# Antibody Fv substitutions against phosphoribosyl-ATP pyrophosphatase

The target was a phosphoribosyl-ATP pyrophosphatase from Planctomycetota, an enzyme of histidine biosynthesis.

Target sequence, possibly a single domain: MPEDDVLNRLMSEIHNKAAQLPEKSYTTHLIRGGVEKMGAKILEEAAEVVDAAEKSTASDNDHLVYEACDVLYHLWVLLGSRGVTVDDLRRELQRREGTSGLEEKASRKAPDAT

The site lay on helices rich in glutamate and aspartate, interspersed with tyrosines and aliphatic side chains. The binder was an antibody Fv with a heavy chain (HC) and a light chain (LC).

Starting design: VH: QVQLVQSGAEVKKPGSSVKVSCKASGGSFSIHAISWVRQAPGQGLEYLGYILPQFDFARYNQKFKGRVTITADKSTSTAYMELSSLRSEDTAVYYCARDISVSSLEPKRAYWGQGTMVTVSS VL: DVVMTQSPLSLPVTLGQPASISCRSSQSLADFFGRQLLYWFQQRPGQSPRRLIYKASNRDSGVPDRFSGSGSGTDFTLKISRVEAEDVGVYYCMQSLFTIATFGQGTKLEIK

Co-folded model of the target and the binder:
Amino acid sequence: MPEDDVLNRLMSEIHNKAAQLPEKSYTTHLIRGGVEKMGAKILEEAAEVVDAAEKSTASDNDHLVYEACDVLYHLWVLLGSRGVTVDDLRRELQRREGTSGLEEKASRKAPDAT
Amino acid sequence: QVQLVQSGAEVKKPGSSVKVSCKASGGSFSIHAISWVRQAPGQGLEYLGYILPQFDFARYNQKFKGRVTITADKSTSTAYMELSSLRSEDTAVYYCARDISVSSLEPKRAYWGQGTMVTVSS
Amino acid sequence: DVVMTQSPLSLPVTLGQPASISCRSSQSLADFFGRQLLYWFQQRPGQSPRRLIYKASNRDSGVPDRFSGSGSGTDFTLKISRVEAEDVGVYYCMQSLFTIATFGQGTKLEIK
Repeated sequence: MPEDDVLNRLMSEIHNKAAQLPEKSYTTHLIRGGVEKMGAKILEEAAEVVDAAEKSTASDNDHLVYEACDVLYHLWVLLGSRGVTVDDLRRELQRREGTSGLEEKASRKAPDAT
Repeated sequence: QVQLVQSGAEVKKPGSSVKVSCKASGGSFSIHAISWVRQAPGQGLEYLGYILPQFDFARYNQKFKGRVTITADKSTSTAYMELSSLRSEDTAVYYCARDISVSSLEPKRAYWGQGTMVTVSS
Repeated sequence: DVVMTQSPLSLPVTLGQPASISCRSSQSLADFFGRQLLYWFQQRPGQSPRRLIYKASNRDSGVPDRFSGSGSGTDFTLKISRVEAEDVGVYYCMQSLFTIATFGQGTKLEIK
């Protein structure tokens, strides 16, 4: 079941921490730091993913995967602090699978045709 | 090998500004965090801030809010730190450094510039 | 801001004897995965700093094995098992868990 996967469990844990704000928690520190601090960590970890990718081989992607999970964690904290769920992400990606690039642009609420 | 070379020493009057350069060679530039750290004579290290050149994204120690600006020029692989409204307590050696503040699983090699002495006196 | 407090600030040591430097942080330095984002730097007289230890307990390449780091949460220690003349300098801890890194005050190691 989708709710049993580790990505859902991580998001649920972050929702709980956003509600409870336990002391001495790194996740609480990030959430209290707001979008500015959470955004900084997302960008820092994204740069690490790029660096890891430059050094990866077919048999040595473990570091790349590890750094990618740091991006996912910090992204999950930002999203979860705003109440976003993994299902919200799935629904948006599913919408894009059934939609061409032109249909996607035409279906956007904002009038951006370029 | 990676090398960080900083601009030369500066003597400045109070109220003026200084801009220190840090040129990187021997490796990629834009995916590495460049930090600025200073050390007043006989004192410890003080972190000023960093830039992620790939994103043109900088963050600063709030102690220096409004006085410090960190930038990078990817085409020349050069980072800059500008400190304005100089005071005598800003007299220090200013270092640039690579990859000292980014949390990473893999041990990235840290590199430091040679330091730039900035003296503020009337 | 995260405050880093070192002790002692001055550390005279007899050549060949052990040395130990304490670093305390005002907040836990453990990230979500339990990694301790604490670093140790050495600054020899007249030189730029050099990293010795990353993530609390891992020696950087080229650092002698007489240097070791330990600790977790808010309390960390750098140990030198047998101090050599080349170890004279100032030692700094630094946290990098939070966006703006902070250094301890430094510990000046001298040979008695």

All structures and binding outcomes here were predicted by a model, and none was measured. Numbering is sequential along each chain shown; binder residues carry HC or LC, and unprefixed residues belong to the target. Each mutant was made from and compared with the incumbent, the best design up to that point.

## 1. HC F55S

HC F55, in CDR-H2, rested against target L43. With serine in its place, predicted binding got worse.

The mutant could not be placed reliably, so its contacts were unknown. A small polar side chain was probably poor cover for a leucine. The starting design remained the incumbent.

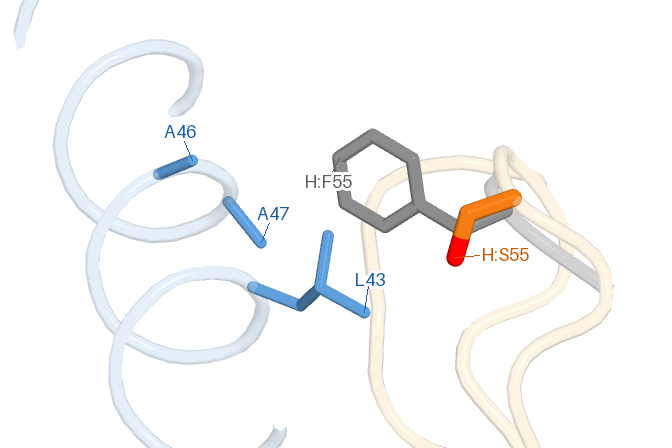
HC F55S beside target L43, A46 and A47, with the old side chain gray, the new one orange and target residues blue. The close-ups each come from a single predicted structure, whose polar contacts are dashed; the discussion ignores those that don't recur across predictions.

## 2. HC F57V

HC F57, in the same loop, lay across target A40 and L43. In summary, the prediction for valine was a setback.

No dependable pose emerged, and the substitution was dropped. Valine is hydrophobic too, which suggested that the ring's reach or shape mattered.

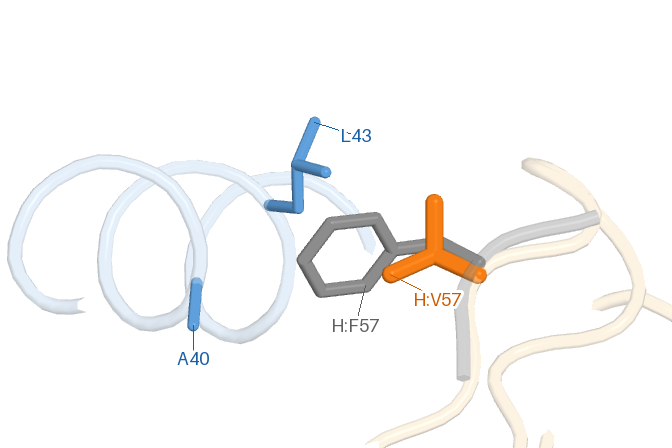
HC F57V with target A40 and L43.

## 3. HC L105P + LC F32Y

HC L105, in CDR-H3, touched target Y66 and made a backbone hydrogen bond to E67. LC F32, in CDR-L1, sat against L10, E13 and Y73. The pair was evaluated for its effect on modelled binding, and the call was neutral.

HC P105 met H63 and Y66 but lacked the backbone bond. LC Y32 kept L10 and Y73 and hydrogen-bonded to E13. A gain and a loss may have cancelled, or both may have mattered little. Neither substitution was kept.

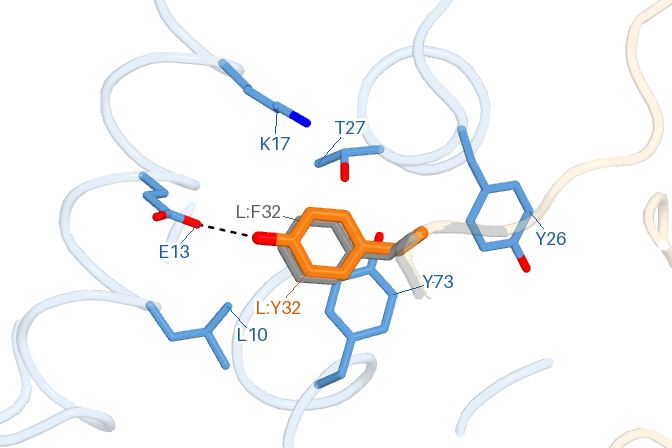
LC F32Y among target L10, E13, K17, Y26, T27 and Y73.

## 4. HC F55M + HC F57V

Both CDR-H2 phenylalanines contacted target L43, and HC F57 also reached A40. Against the incumbent, this mutant's predicted binding was judged worse.

Its placement was uncertain, and it was set aside. Removing both rings plausibly left the hydrophobic patch poorly covered, but HC F57V had already been unfavorable alone, so methionine's share was unclear.

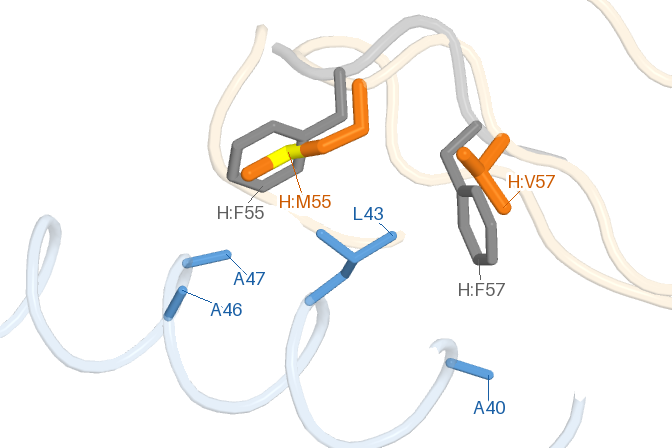
HC F55M + HC F57V with target A40, L43, A46 and A47.

## 5. LC R35I + LC T99K

LC R35, in CDR-L1, formed a salt bridge with target D70, while LC T99, in CDR-L3, grazed K37, A40 and E44. With both swapped, the Fv ended up a weaker predicted binder.

There was no trustworthy pose to inspect. Isoleucine could not have kept the salt bridge, and lysine may have been repelled by K37; either could account for the result. The incumbent stood.

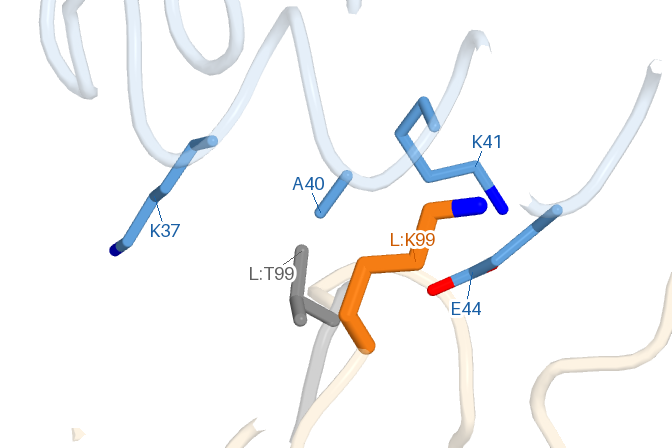
LC T99K, overlaid on the earlier design's pose, with target K37, A40, K41 and E44.

## 6. HC L105R + LC F32Y

HC L105 still contacted target Y66 and E67, and LC F32 still lay against L10, E13 and Y73. With this pairing, computed binding got better, and the mutant became the incumbent.

HC R105 preserved both the Y66 packing and the backbone bond to E67. LC Y32 retained the old ring's partners and added a hydrogen bond to E13. Mutant 3 differed only in having proline at HC 105, so arginine was the better companion for this tyrosine, perhaps because it kept the backbone bond and suited the acidic surroundings. The tyrosine's own contribution was not isolated.

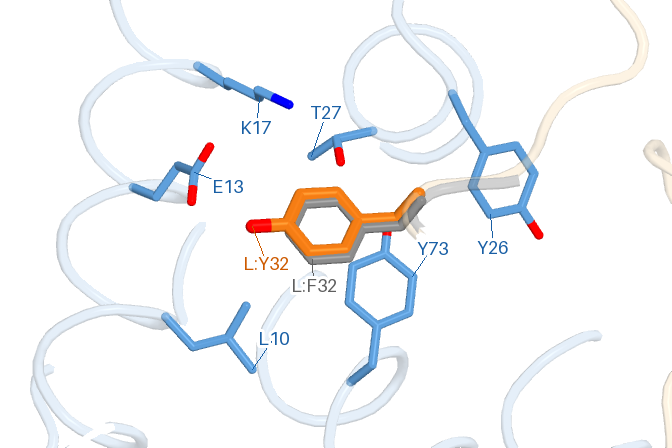
LC F32Y with target L10, E13, K17, Y26, T27 and Y73.

## 7. HC V102P + LC Y32R

HC V102, in CDR-H3, only brushed target E48. LC Y32 packed against L10, E13 and Y73 and hydrogen-bonded to E13. The computed verdict was a setback, leaving the incumbent unchanged.

The model settled on no reliable arrangement. Proline may have distorted CDR-H3, or arginine may have fitted poorly where a ring had been.

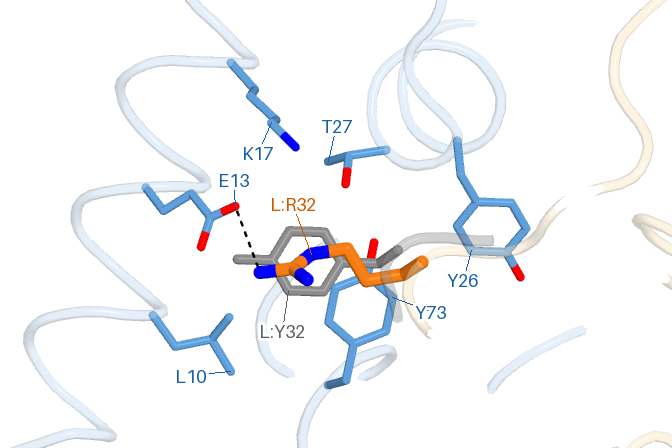
LC Y32R with target L10, E13, K17, Y26, T27 and Y73.

## 8. HC H32K

HC H32, in CDR-H1, made marginal contact with target D51. Lysine was evaluated for its effect on predicted binding, and the call was favorable.

HC K32 formed a salt bridge with D51, and HC K108 regained one with E48. Against that, the new lysine sat near the like-charged K55, HC R59 lost its bridge to E36, and HC S103 and HC S104 lost backbone hydrogen bonds to E48. A longer, dependably positive side chain facing D51 apparently outweighed these costs. The substitution was carried forward.

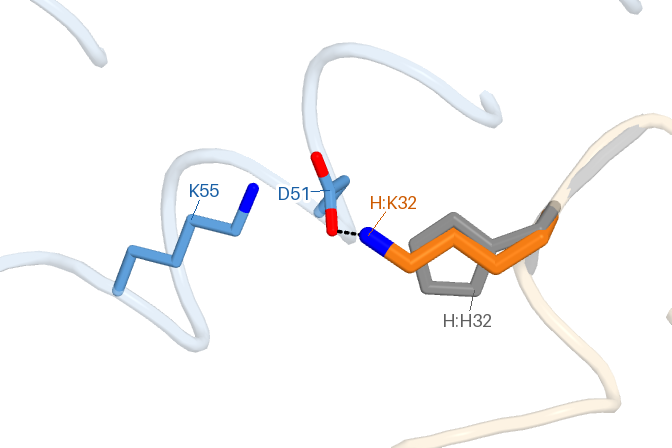
HC H32K with target D51 and K55.

## 9. HC F57G

The HC F57 ring covered target A40 and L43. Compared with the incumbent, the glycine mutant's modelled binding was judged worse.

HC G57 held no consistent contact with the target, and HC K32 no longer sat near K55. Together with the valine result, this suggested that the patch needed a large side chain here. Phenylalanine stayed.

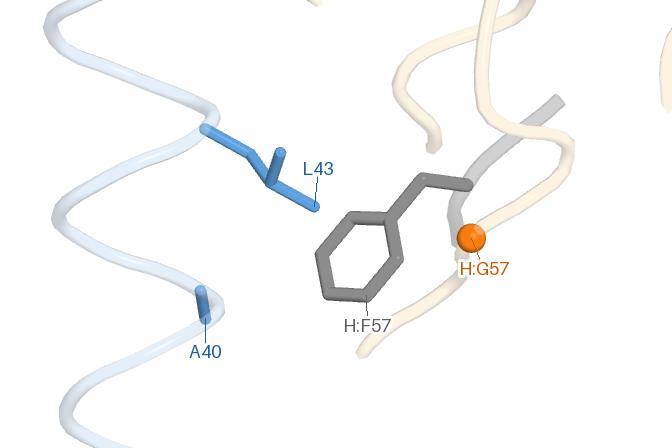
HC F57G with target A40 and L43.

## 10. HC I31T + HC Q54L

HC I31, in CDR-H1, leaned on target V50 and D51, while HC Q54, in CDR-H2, scarcely reached V50. Swapping in threonine and leucine gave a stronger predicted binder and a new incumbent.

HC T31 kept the packing and added a hydrogen bond to D51, and HC L54 settled against V50. A hydroxyl beside the carboxylate and a hydrocarbon beside the valine both made chemical sense, though the credit could not be divided.

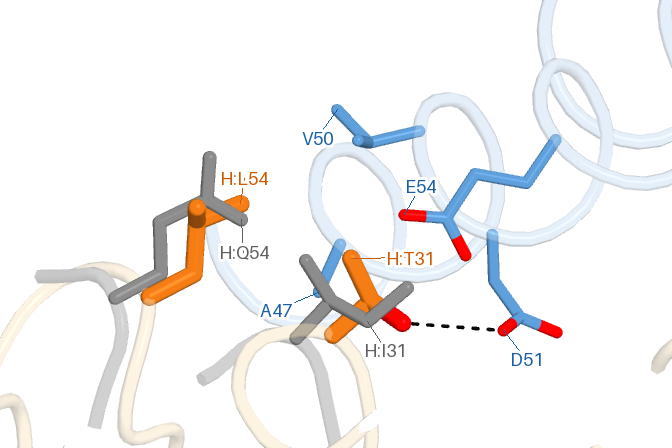
HC I31T + HC Q54L with target A47, V50, D51 and E54.

## 11. HC F57I + LC R35W

HC F57 spanned target A40 and L43, and LC R35 had a hydrogen bond to Y66 alongside its salt bridge to D70. When it came to this pair, predicted binding got far worse.

HC I57 reached only L43. LC W35 kept a bond to Y66 but had no charge for D70. Nearby, LC D31 came off Y26 and LC F33 came off Y73. Simultaneous losses on both chains probably explained the size of the drop, and the pair was discarded.

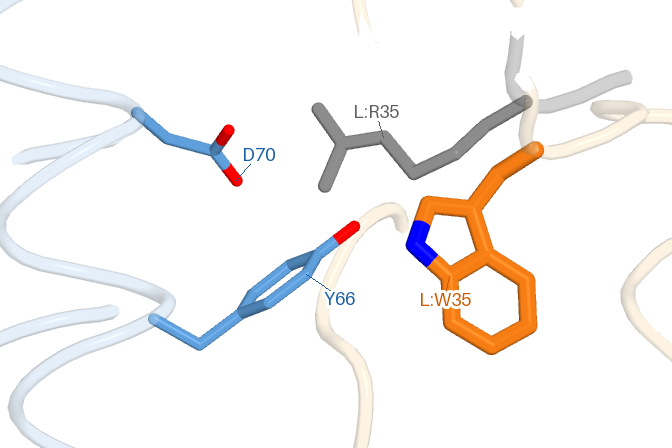
LC R35W with target Y66 and D70.

## 12. HC Y50F + LC Q27M

HC Y50, in CDR-H2, lay against target E44 and hydrogen-bonded to it. LC Q27, in CDR-L1, skimmed H29. In sum, the model predicted a neutral change, and the incumbent was retained.

HC F50 kept the packing without the bond, LC M27 rested on H29, and HC D99 came near the like-charged E48. The hydroxyl may have been dispensable, or the methionine contact may have offset its loss.

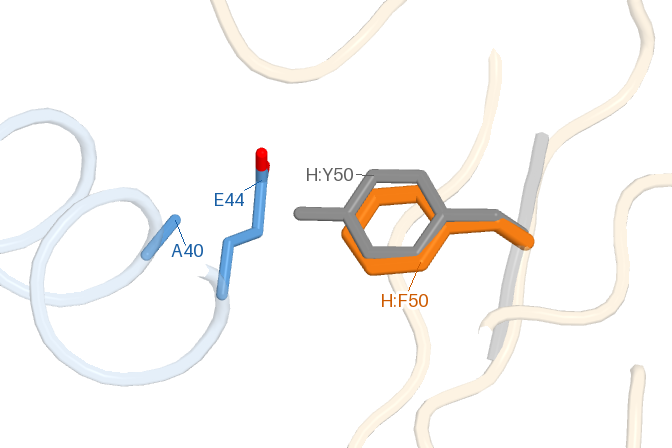
HC Y50F with target A40 and E44.

## 13. LC F98T

LC F98, in CDR-L3, contacted target Y26 and H29. Threonine was assessed for its effect on computed binding, and the call was neutral.

LC T98 made only glancing contact with H29 and K37, and HC K32 lost its packing against D51. However, LC L97 gained packing and a backbone hydrogen bond with H29, and HC S104 bonded to E67. These adjustments seemed to compensate for the missing ring. The substitution was not adopted.

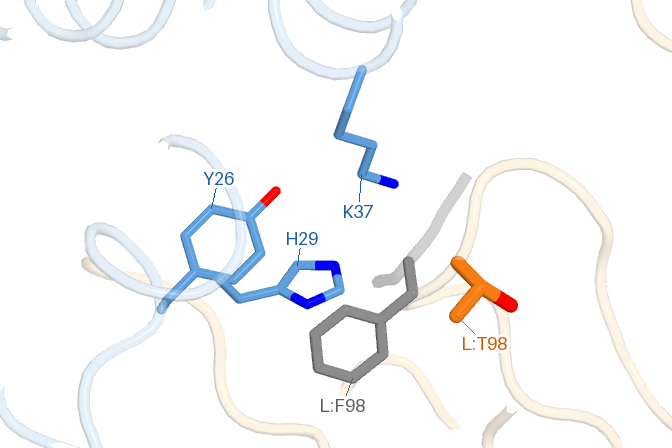
LC F98T with target Y26, H29 and K37.

## 14. HC F55M + LC D31M

HC F55 by now covered target L43, A46 and A47, while LC D31, in CDR-L1, touched Y26. Set against the incumbent, the mutant's expected binding was judged worse.

HC M55 lost A46, and LC M31 stayed on Y26. LC Y32 left L10 for Y26 and a hydrogen bond to D70, LC F33 left Y73, and LC T99 gained E44. Thinner coverage at HC 55 would fit mutants 1 and 4, but the second substitution and the rearrangement prevented a firm assignment. Neither methionine was kept.

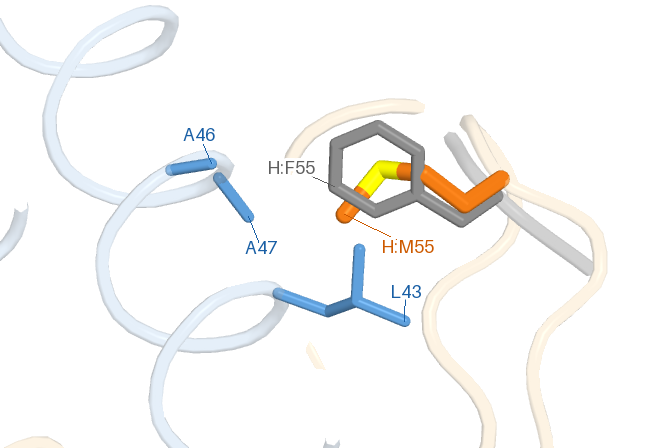
HC F55M with target L43, A46 and A47.

## 15. LC F33I

LC F33, in CDR-L1, sat against target Y73. With isoleucine swapped in, the Fv ended up a stronger binder in the prediction and became the incumbent.

LC I33 itself merely brushed Y66, so its own contacts did not explain the gain. Its neighbor LC Y32 left L10, packed against Y26 and H74, and hydrogen-bonded to D70. The smaller residue may have let the tyrosine seat better, although a similar shift without H74 had not rescued mutant 14.

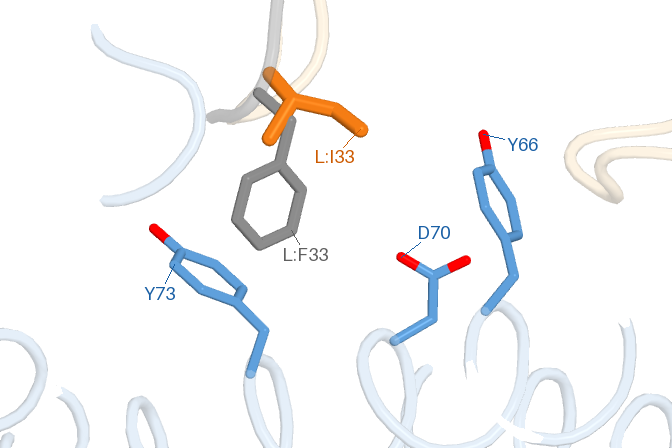
LC F33I with target Y66, D70 and Y73.

## 16. HC S103N + LC Y32L

HC S103, in CDR-H3, lightly touched target E45, Y66 and D70. LC Y32 nestled among Y26, Y73 and H74 and bonded to D70. With these substitutions, modelled binding got far worse, and the incumbent stood.

HC N103 remained peripheral, near Y66, E67 and D70. LC L32 kept only Y73, while LC F98 lost Y26 and LC T99 lost A40 and K41. Removal of the tyrosine's ring and hydroxyl seemed the likelier cause, though asparagine could not be cleared.

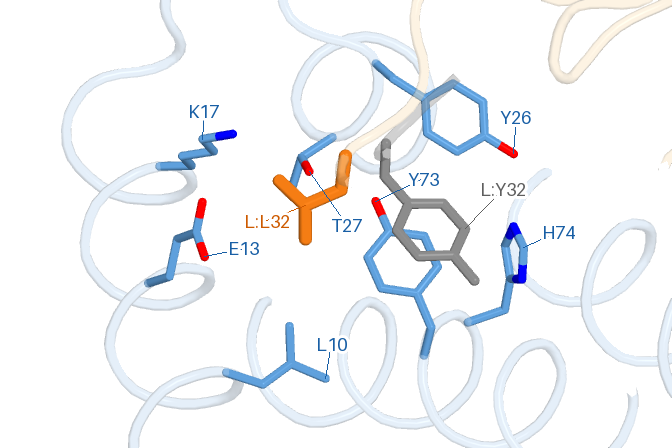
LC Y32L with target L10, E13, K17, Y26, T27, Y73 and H74.

## The final design and the target's preferences

Mutant 15 was the best overall, with predicted binding far better than the start and a confidently modelled interface. It carried HC I31T + HC H32K + HC Q54L + HC L105R + LC F32Y + LC F33I.

Final design: VH: QVQLVQSGAEVKKPGSSVKVSCKASGGSFSTKAISWVRQAPGQGLEYLGYILPLFDFARYNQKFKGRVTITADKSTSTAYMELSSLRSEDTAVYYCARDISVSSREPKRAYWGQGTMVTVSS VL: DVVMTQSPLSLPVTLGQPASISCRSSQSLADYIGRQLLYWFQQRPGQSPRRLIYKASNRDSGVPDRFSGSGSGTDFTLKISRVEAEDVGVYYCMQSLFTIATFGQGTKLEIK

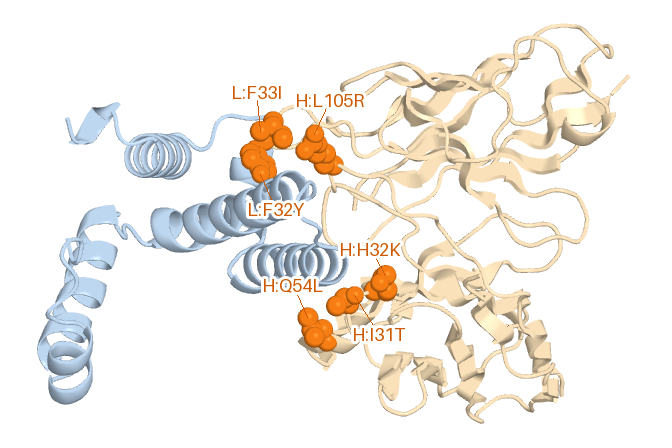
The whole final complex, with the target pale blue, the binder pale orange and side chains that differ from the start as orange spheres.

The predictions favored positive side chains facing the target's carboxylates. HC K32 at D51 was the clearest case. In the final model, HC R59 also paired with E36, HC R105 with D62, HC K108 with E48 and D51, and LC R35 with D70.

They also favored broad hydrophobic cover from CDR-H2, with HC F55 and HC F57 over A40, L43, A46 and A47, and HC L52 alongside. HC L54 on V50 and the hydroxyl of HC T31 at D51 were favored as a pair. On the light chain, the preferred arrangement had LC Y32 among Y26, Y73 and H74, bonded to D70, with isoleucine rather than phenylalanine at LC 33. LC F98 tolerated threonine, and HC Y50 tolerated phenylalanine in the one pairing tried.

The predictions argued against smaller or nonaromatic residues at HC 55 and HC 57. On the less direct evidence of paired substitutions, they also argued against removing the charge at LC 35 or the ring at LC 32.